Side-chain edits in a minibinder against an archaeal DUF371 domain

The site on this archaeal DUF371 domain-containing protein mixes acidic, basic and hydroxyl-bearing side chains across strands and loops. A binder must repay the cost of stripping water from these groups while accommodating both signs of charge within a small area. All structures are computed, and each effect comes from comparing predicted interfaces, not from measurement.

Target sequence: MLKYIFYAYGHKKIKGTHKTTFEITKDAHLTEKGDCIIAVRSTSALMDFPDKIKNAIRSTNAKIKMLLKVDNIVEEIIGFGHPQLQLSHPTDIVCRKSTYICPRTLMINSNKAAKDLSRNLIKKLQNENTKIEITVVVYHV

Starting binder, 74 residues: NPENAGLTPPQLKEFKMRLTDMLDDHYREFERAGDPAAVAKAAALLAEVDAKDTYVGLAPVKRRIEGLVREFNQ

Here is the predicted structure of the unmutated complex.
């Protein structure tokens, strides 16, 4: 079991309504179509993940748990790694319900997209001063 | 059903989600590049993917998405 923790922030334009993905990004901006972005000004992108974590994620047996914590709210997301994950994007981290793999993809077959995250969490994230703690835990099953 | 090329309903749903995800990712890339023509083309293709429910309908849209990406990358 390997664990990696980093931080990001809310933004007044966060919607959290995207049906198939959610995104955490180093960018500070949202566009009007940014319905998958749930956190901005992240301290890490996929490129920044430690090599041990990246290697663990690049396996057909990799199960990934992501914990999103704001104040006393903890949201749990479960998804899977894959040997073909590049884990190389310099700004973006995307969790997908689908099996689409690109440099932005952290996990596939996620049990949650943005629309599935609790509305209490999303409401807190609609504030630029809200700090979110992000924990990625990797298991091999 | 010959319109789905032997894909089950769950496999077709997955194919459609992958197309949407791919196109959404490139849409974001086109926005960052400041290319409004590419953004408009991607938005139109997203609407086409959403409207189609068969492999025969979606496969040509997939080819057009790939063409747009090549065009953008030169």
């Amino acid at each position: 079991m390997l664990k990696y923790i980093f931080y990001a922030y809310g933004h007044k334009k966060i919607k959290g309504t995207h049906k198939t993905t959610f995104e955490i990004t180093k960018d500070a901006h949202l566009t009007e179509k940014g319905d998958c972005i749930i956190a901005v000004r992240s301290t890490s992108a996929l490129m920044d993940f430690p090599d041990k974590i990246k290697n663990a994620i690049r396996s057909t047996n990799a199960k990934i748990k992501m914990l999103l914590k704001v104040d006393n709210i903890v949201e749990e997301i479960i998804g899977f790694g894959h040997p073909q994950l590049q884990l190389s994007h310099p700004t973006d981290i995307v969790c997908r319900k689908s099996t689409y793999i690109c440099p932005r993809t952290l996990m596939i077959n996620s049990n949650k997209a943005a629309k599935d995250l609790s509305r209490n969490l999303i409401k807190k994230l609609q504030n630029e001063n809200t700090k979110i703690e992000i924990t990625v835990v990797v298991y091999h099953v | 059903n010959p319109e789905n090329a032997g894909l089950t309903p769950p496999q077709l749903k997955e194919f459609k989600m992958r197309l949407t995800d791919m196109l959404d990712d490139h849409y974001r890339e086109f926005e960052r590049a400041g290319d409004p023509a590419a953004v408009a083309k991607a938005a139109a293709l997203l609407a086409e993917v959403d409207a189609k429910d068969t492999y025969v309908g979606l496969a040509p849209v997939k080819r057009r998405i790939e063409g747009l990406v090549r065009e953008f990358n030169q």

The binder initially meets the target through its first helix. Each round edits the incumbent, the best design so far, and is judged against it. Edited positions always belong to the binder.

Round 1. E14L+D25Y alters two acids on helix 1. E14 packs against target S98 and T99 and hydrogen-bonds to T99, while D25 forms salt bridges with target R96 and R104. The modelled interface deteriorates sharply, and the edits are dropped. The variant has no reliable placement. Losing either set of polar contacts could be responsible.

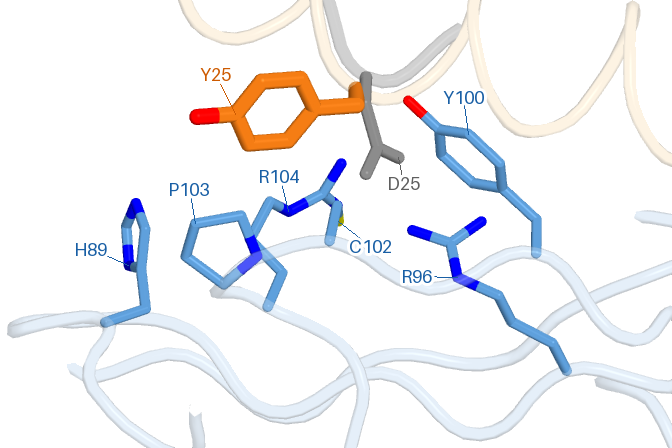
D25Y near target R96, Y100 and R104, with the old side chain gray, the new one orange and target residues blue. Only one of the repeated predictions is pictured each time, with dashes for its possible hydrogen bonds; the text counts only contacts that most of the models share.

Round 2. In D21S+R32N, the outgoing D21 hydrogen-bonds to target T20 and S98, pairs with R96 and lies against Y100. Binder R32 pairs with target D27 and D92 and hydrogen-bonds to T91. The pair is predicted to impair binding and is discarded. The binder shifts, S21 makes a backbone hydrogen bond to target H18, and N32 has no lasting contact. Removing charges at separate points probably loosens the original register.

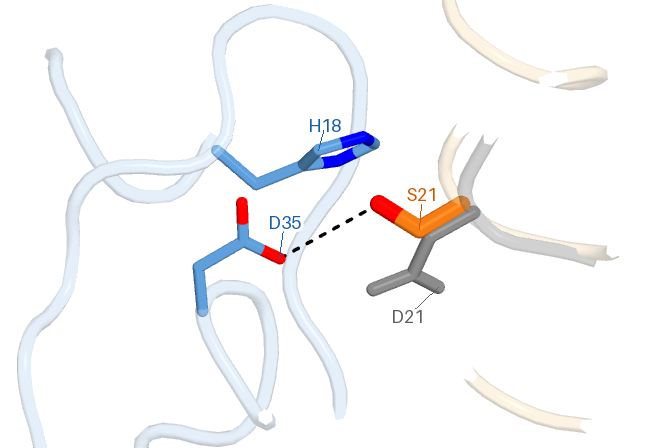
D21S with target H18 and D35, the old binder superposed on the new pose.

Round 3. M22L+D25F replaces a methionine resting on target Y100 and the aspartate that engages target R96 and R104. The edits are expected to hurt severely and are not kept. No dependable pose emerges. Phenylalanine cannot balance the arginines' charge, although branched leucine may also fit poorly.

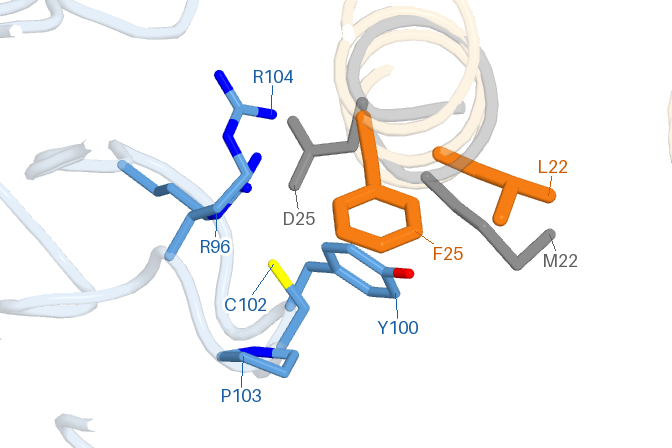
M22L+D25F near target R96, Y100 and R104.

Round 4. R18K+D21N changes the arginine lying against target T99 and Y100 and the aspartate paired with target R96. The modelled interface deteriorates, so the incumbent stays. In a shifted pose, K18 lies against target K33, while N21 meets target H18, D35 and C36. Asparagine keeps aspartate's shape without its charge, suggesting that the charge matters, but R18K may contribute.

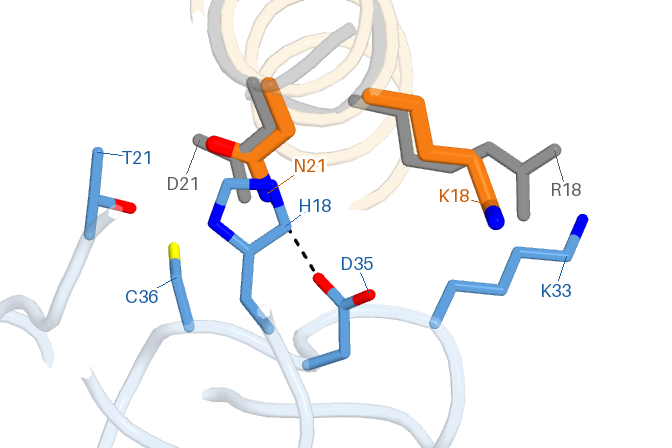
R18K+D21N with target H18, K33 and D35, the old binder superposed on the new pose.

Round 5. D24S+A43D removes one acid and introduces another. D24 hydrogen-bonds to target H18 and pairs with K33, whereas A43, on helix 2, has no regular partner. The modelled interface improves, and this variant becomes the incumbent. D43 takes over the salt bridge to target K33, and S24 only grazes H18. Binder R28 loses its packing on target E23 and its hydrogen bond to T25. The lysine may be better served from helix 2, though neither edit is tested alone.

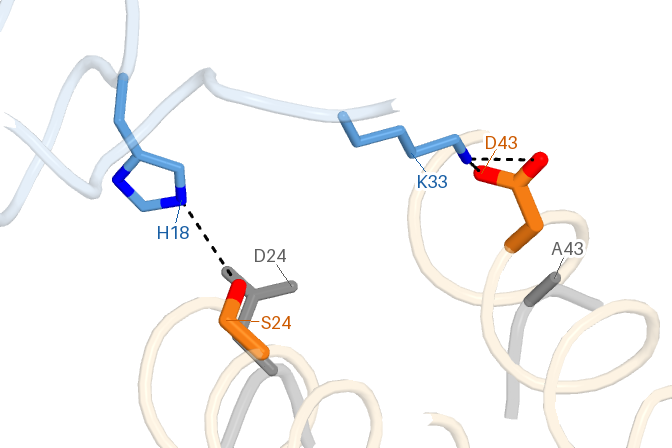
D24S+A43D with target H18 and K33.

Round 6. D25H+E31K exchanges the acid facing target R96 and R104, along with a glutamate that hydrogen-bonds to and rests on target T31. Binding is predicted to be greatly impaired, and both edits are set aside. The binder cannot be placed with confidence. Mostly neutral histidine is probably a poor substitute beside the arginines, and the charge reversal at 31 may add to the loss.

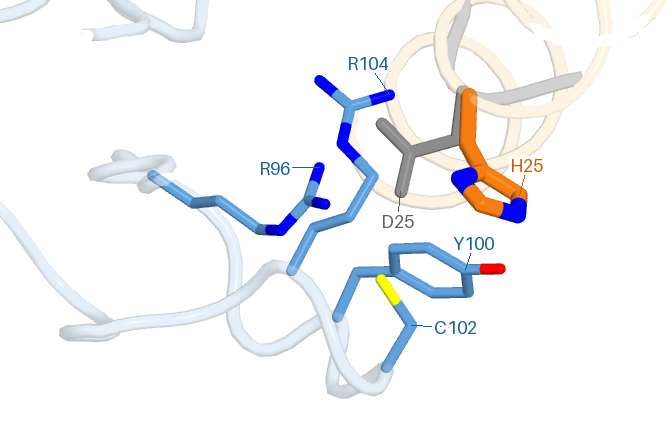
D25H near target R96, Y100 and R104, superposed on the earlier design's pose.

Round 7. D25Y+R28M changes the partner of target R96 and R104 together with R28, which forms salt bridges to target E23, D27 and D92 but sits near the like-charged R104. The modelled interface deteriorates drastically, leaving the incumbent in place. The pose is again uncertain. Any relief of repulsion seems outweighed by removing partners for both the basic and the acidic patch.

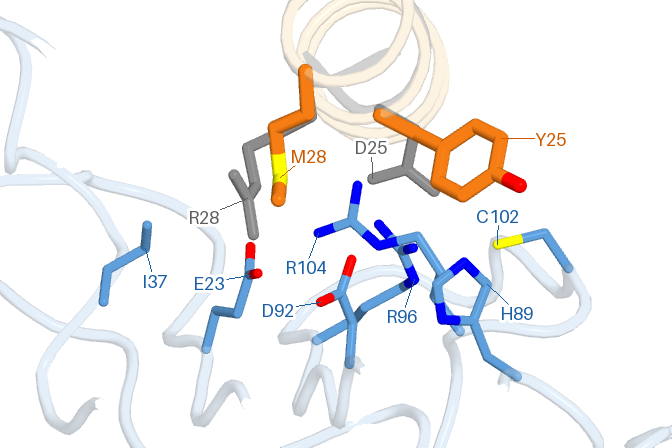
D25Y+R28M near target E23, D92, R96 and R104, superposed on the earlier design's pose.

Round 8. E14D+R64K shortens the acid touching target S98 and T99 and swaps a helix 3 arginine that has no consistent target contact. The combination is predicted to improve binding and is carried forward. D14 keeps the hydrogen bonds to target T99, including its backbone, but no longer packs on S98. Binder R18 gains packing against T99, and K64 stays out of contact. A shorter acid may make these bonds with less flexibility to lose, but this round cannot separate the edits.

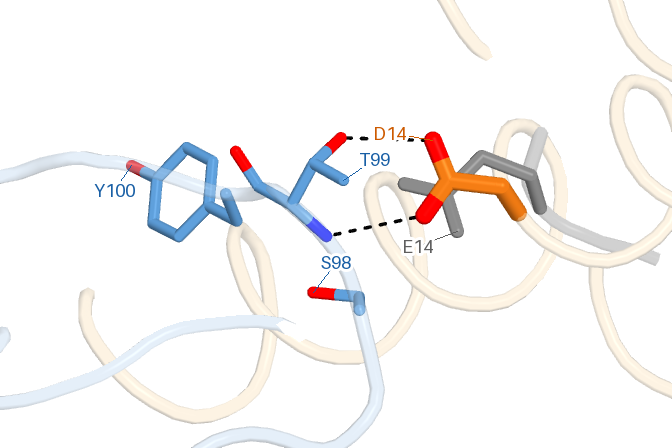
E14D with target S98, T99 and Y100.

Round 9. N1S changes the binder's first residue, in a loop with no persistent target contact. The modelled interface is essentially unchanged, and the edit is not adopted. S1 likewise finds no partner. Binder R28 regains packing on target E23, without evident benefit.

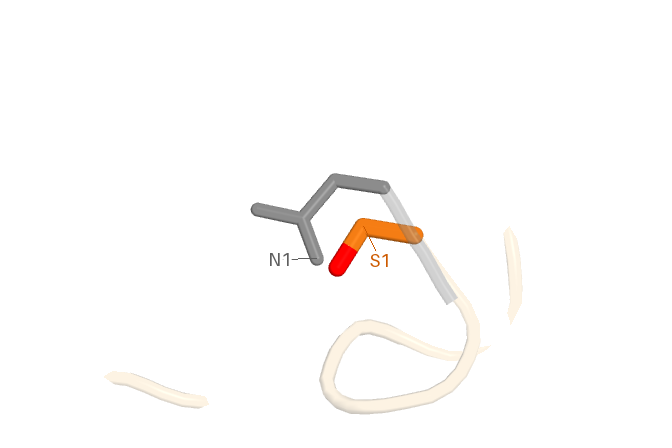
N1S, with no target residue close enough to draw.

Round 10. D14E lengthens the acid bonded to target T99, leaving binder K64 in place. The edit is expected to hurt, so D14 is retained. E14 keeps the hydrogen bonds and again touches target S98, while binder R18 trades packing on T99 for hydrogen bonds to it. This isolates a preference for aspartate despite glutamate's extra contacts, possibly because the shorter chain fits this loop with less strain.

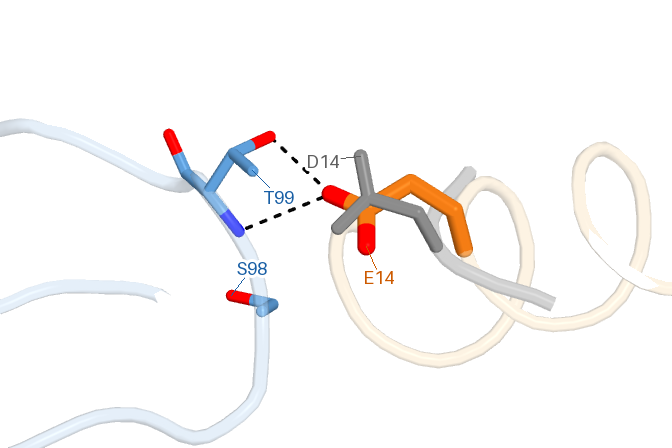
D14E with target S98 and T99.

Round 11. P60V replaces a helix 3 proline that has no sustained contact with the target. Predicted binding stays about level, and the incumbent stands. V60 also remains off the interface, which probably explains the tolerance. Packing between binder R28 and target E23 reappears.

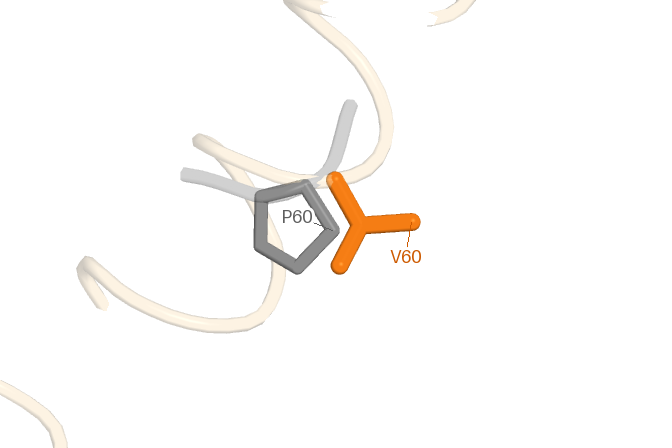
P60V, with no target residue within drawing range.

Round 12. I65M substitutes a flexible, unbranched side chain for a helix 3 isoleucine with no regular target partner. The modelled interface improves, and M65 joins the incumbent. It makes no lasting target contact either. Binder R28 packs on target E23, as it does in the neutral rounds 9 and 11, and binder R32 approaches the like-charged target R104. These contacts do not explain the gain, which might arise from packing within the binder.

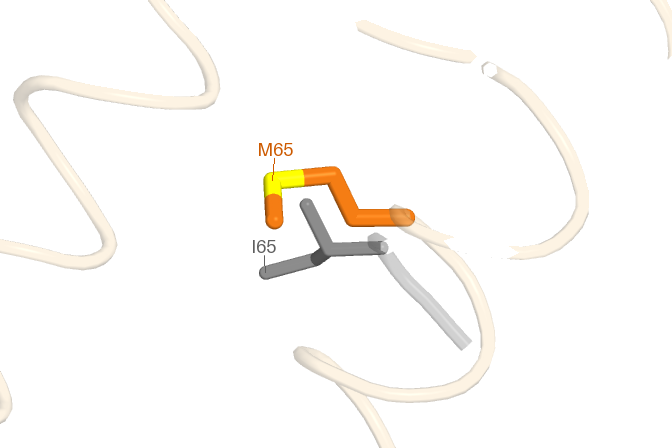
I65M, with no target residue near enough to show.

Round 13. D21G removes the side chain that bonds to target T20, S98 and R96 and nestles against T21 and Y100. A large loss of binding is predicted, and the edit is dropped. G21 only brushes target R96 and Y100. This single edit shows the value of D21, probably through its polar network, although glycine may also destabilize the helix.

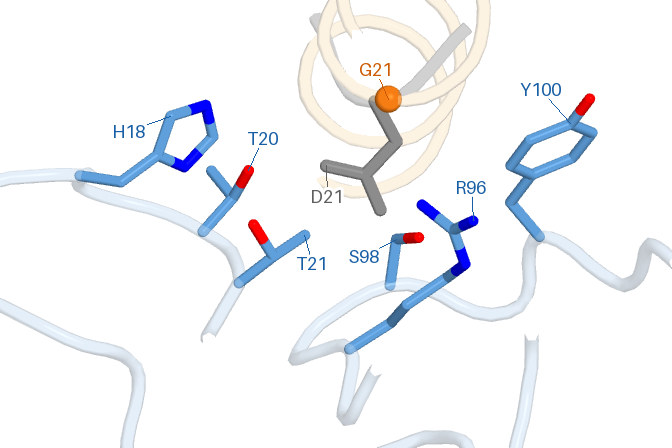
D21G with target T20, R96, S98 and Y100.

Round 14. D21A+R28K trims the same aspartate and replaces the arginine that engages target E23, T25, D27 and D92. The modelled interface deteriorates markedly, and neither edit is kept. A21 only packs on target Y100. K28 still pairs with target E23 and D92 but loses T25 and D27, and binder S24 loses a hydrogen bond to target H18. Alanine suits a helix, so lost polar contacts are the likelier cause, with each edit's share unresolved.

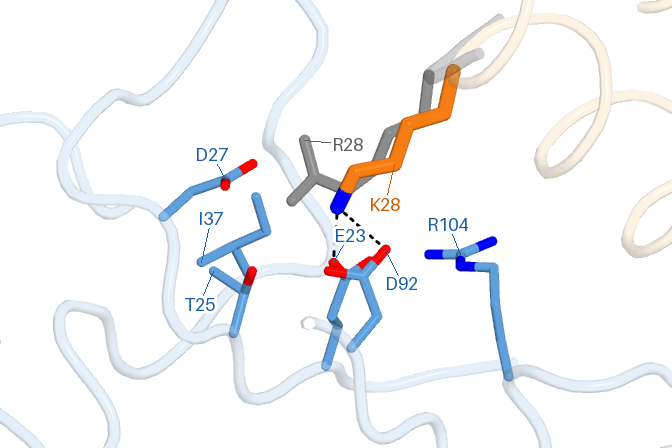
R28K with target E23, T25, D27 and D92.

Round 15. D21Y+D25W puts aromatic rings in place of both aspartates that pair with target R96, one of which also engages R104. The edits are expected to hurt greatly and are discarded. No credible pose is found. Although rings can stack on arginine, here they probably crowd the site and leave its charge unbalanced.

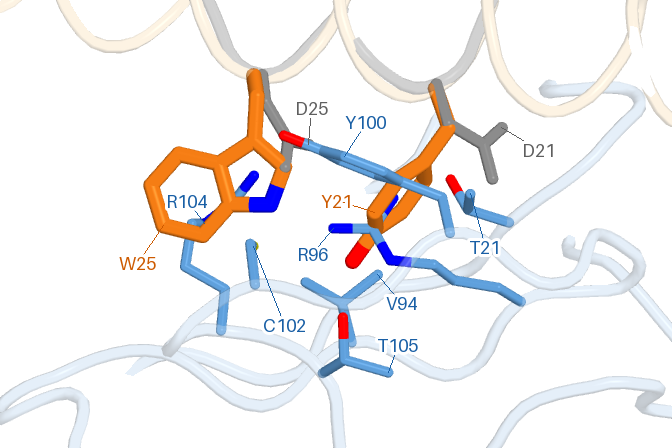
D21Y+D25W near target R96, Y100 and R104, superposed on the earlier design's pose.

Round 16. D21Y alone replaces the acid linking target T20, R96 and S98. It is predicted to impair binding severely, and the incumbent is retained. Y21 hydrogen-bonds to target T20 and packs on T21 and Y100, but the R96 salt bridge is gone, and binder D14 loses its contacts with target T99. The ring appears both to forfeit charge pairing and to displace the neighboring stretch of helix.

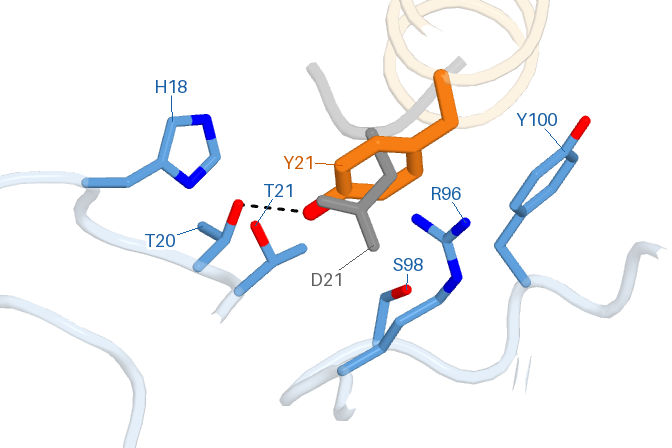
D21Y with target T20, T21, R96 and Y100.

The best design is the round 12 incumbent, carrying E14D+D24S+A43D+R64K+I65M. Its interface is confidently modelled, and its predicted binding is much better than that of the starting design.

Final sequence: NPENAGLTPPQLKDFKMRLTDMLSDHYREFERAGDPAAVAKADALLAEVDAKDTYVGLAPVKRKMEGLVREFNQ

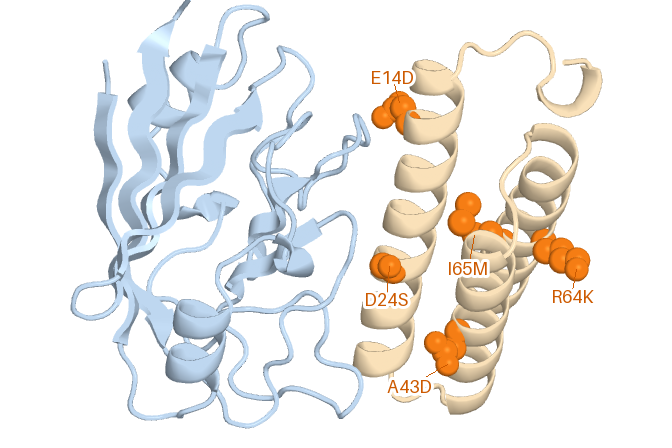
The final complex, with the target pale blue, the binder pale orange and side chains that differ from the start as orange spheres.

The predictions favor a helix that answers each charged patch with the opposite charge. Binder D21 has the firmest support, as a short acid joining target T20, R96 and S98. Binder D25 faces target R96 and R104, and every variant with a ring there lacks a reliable pose, although each carries a second edit. At binder position 14, aspartate is preferred to glutamate for bonding to target T99.

Binder R28 and R32 cover the acidic patch of target E23, D27 and D92, though neither is tested alone. Binder M17 packs on target T20, K97 and S98, while binder R18 and M22 lie against target Y100. At the rim, the favored design pairs binder S24 with target H18 and E31 with target T31, and its helix 2 acids D43 and D50 meet target K33 and K19. Methionine is favored at binder position 65, for reasons the contacts leave open. The models argue chiefly against neutralizing the central aspartates, whether by trimming D21 or by putting bulky rings at 21 or 25.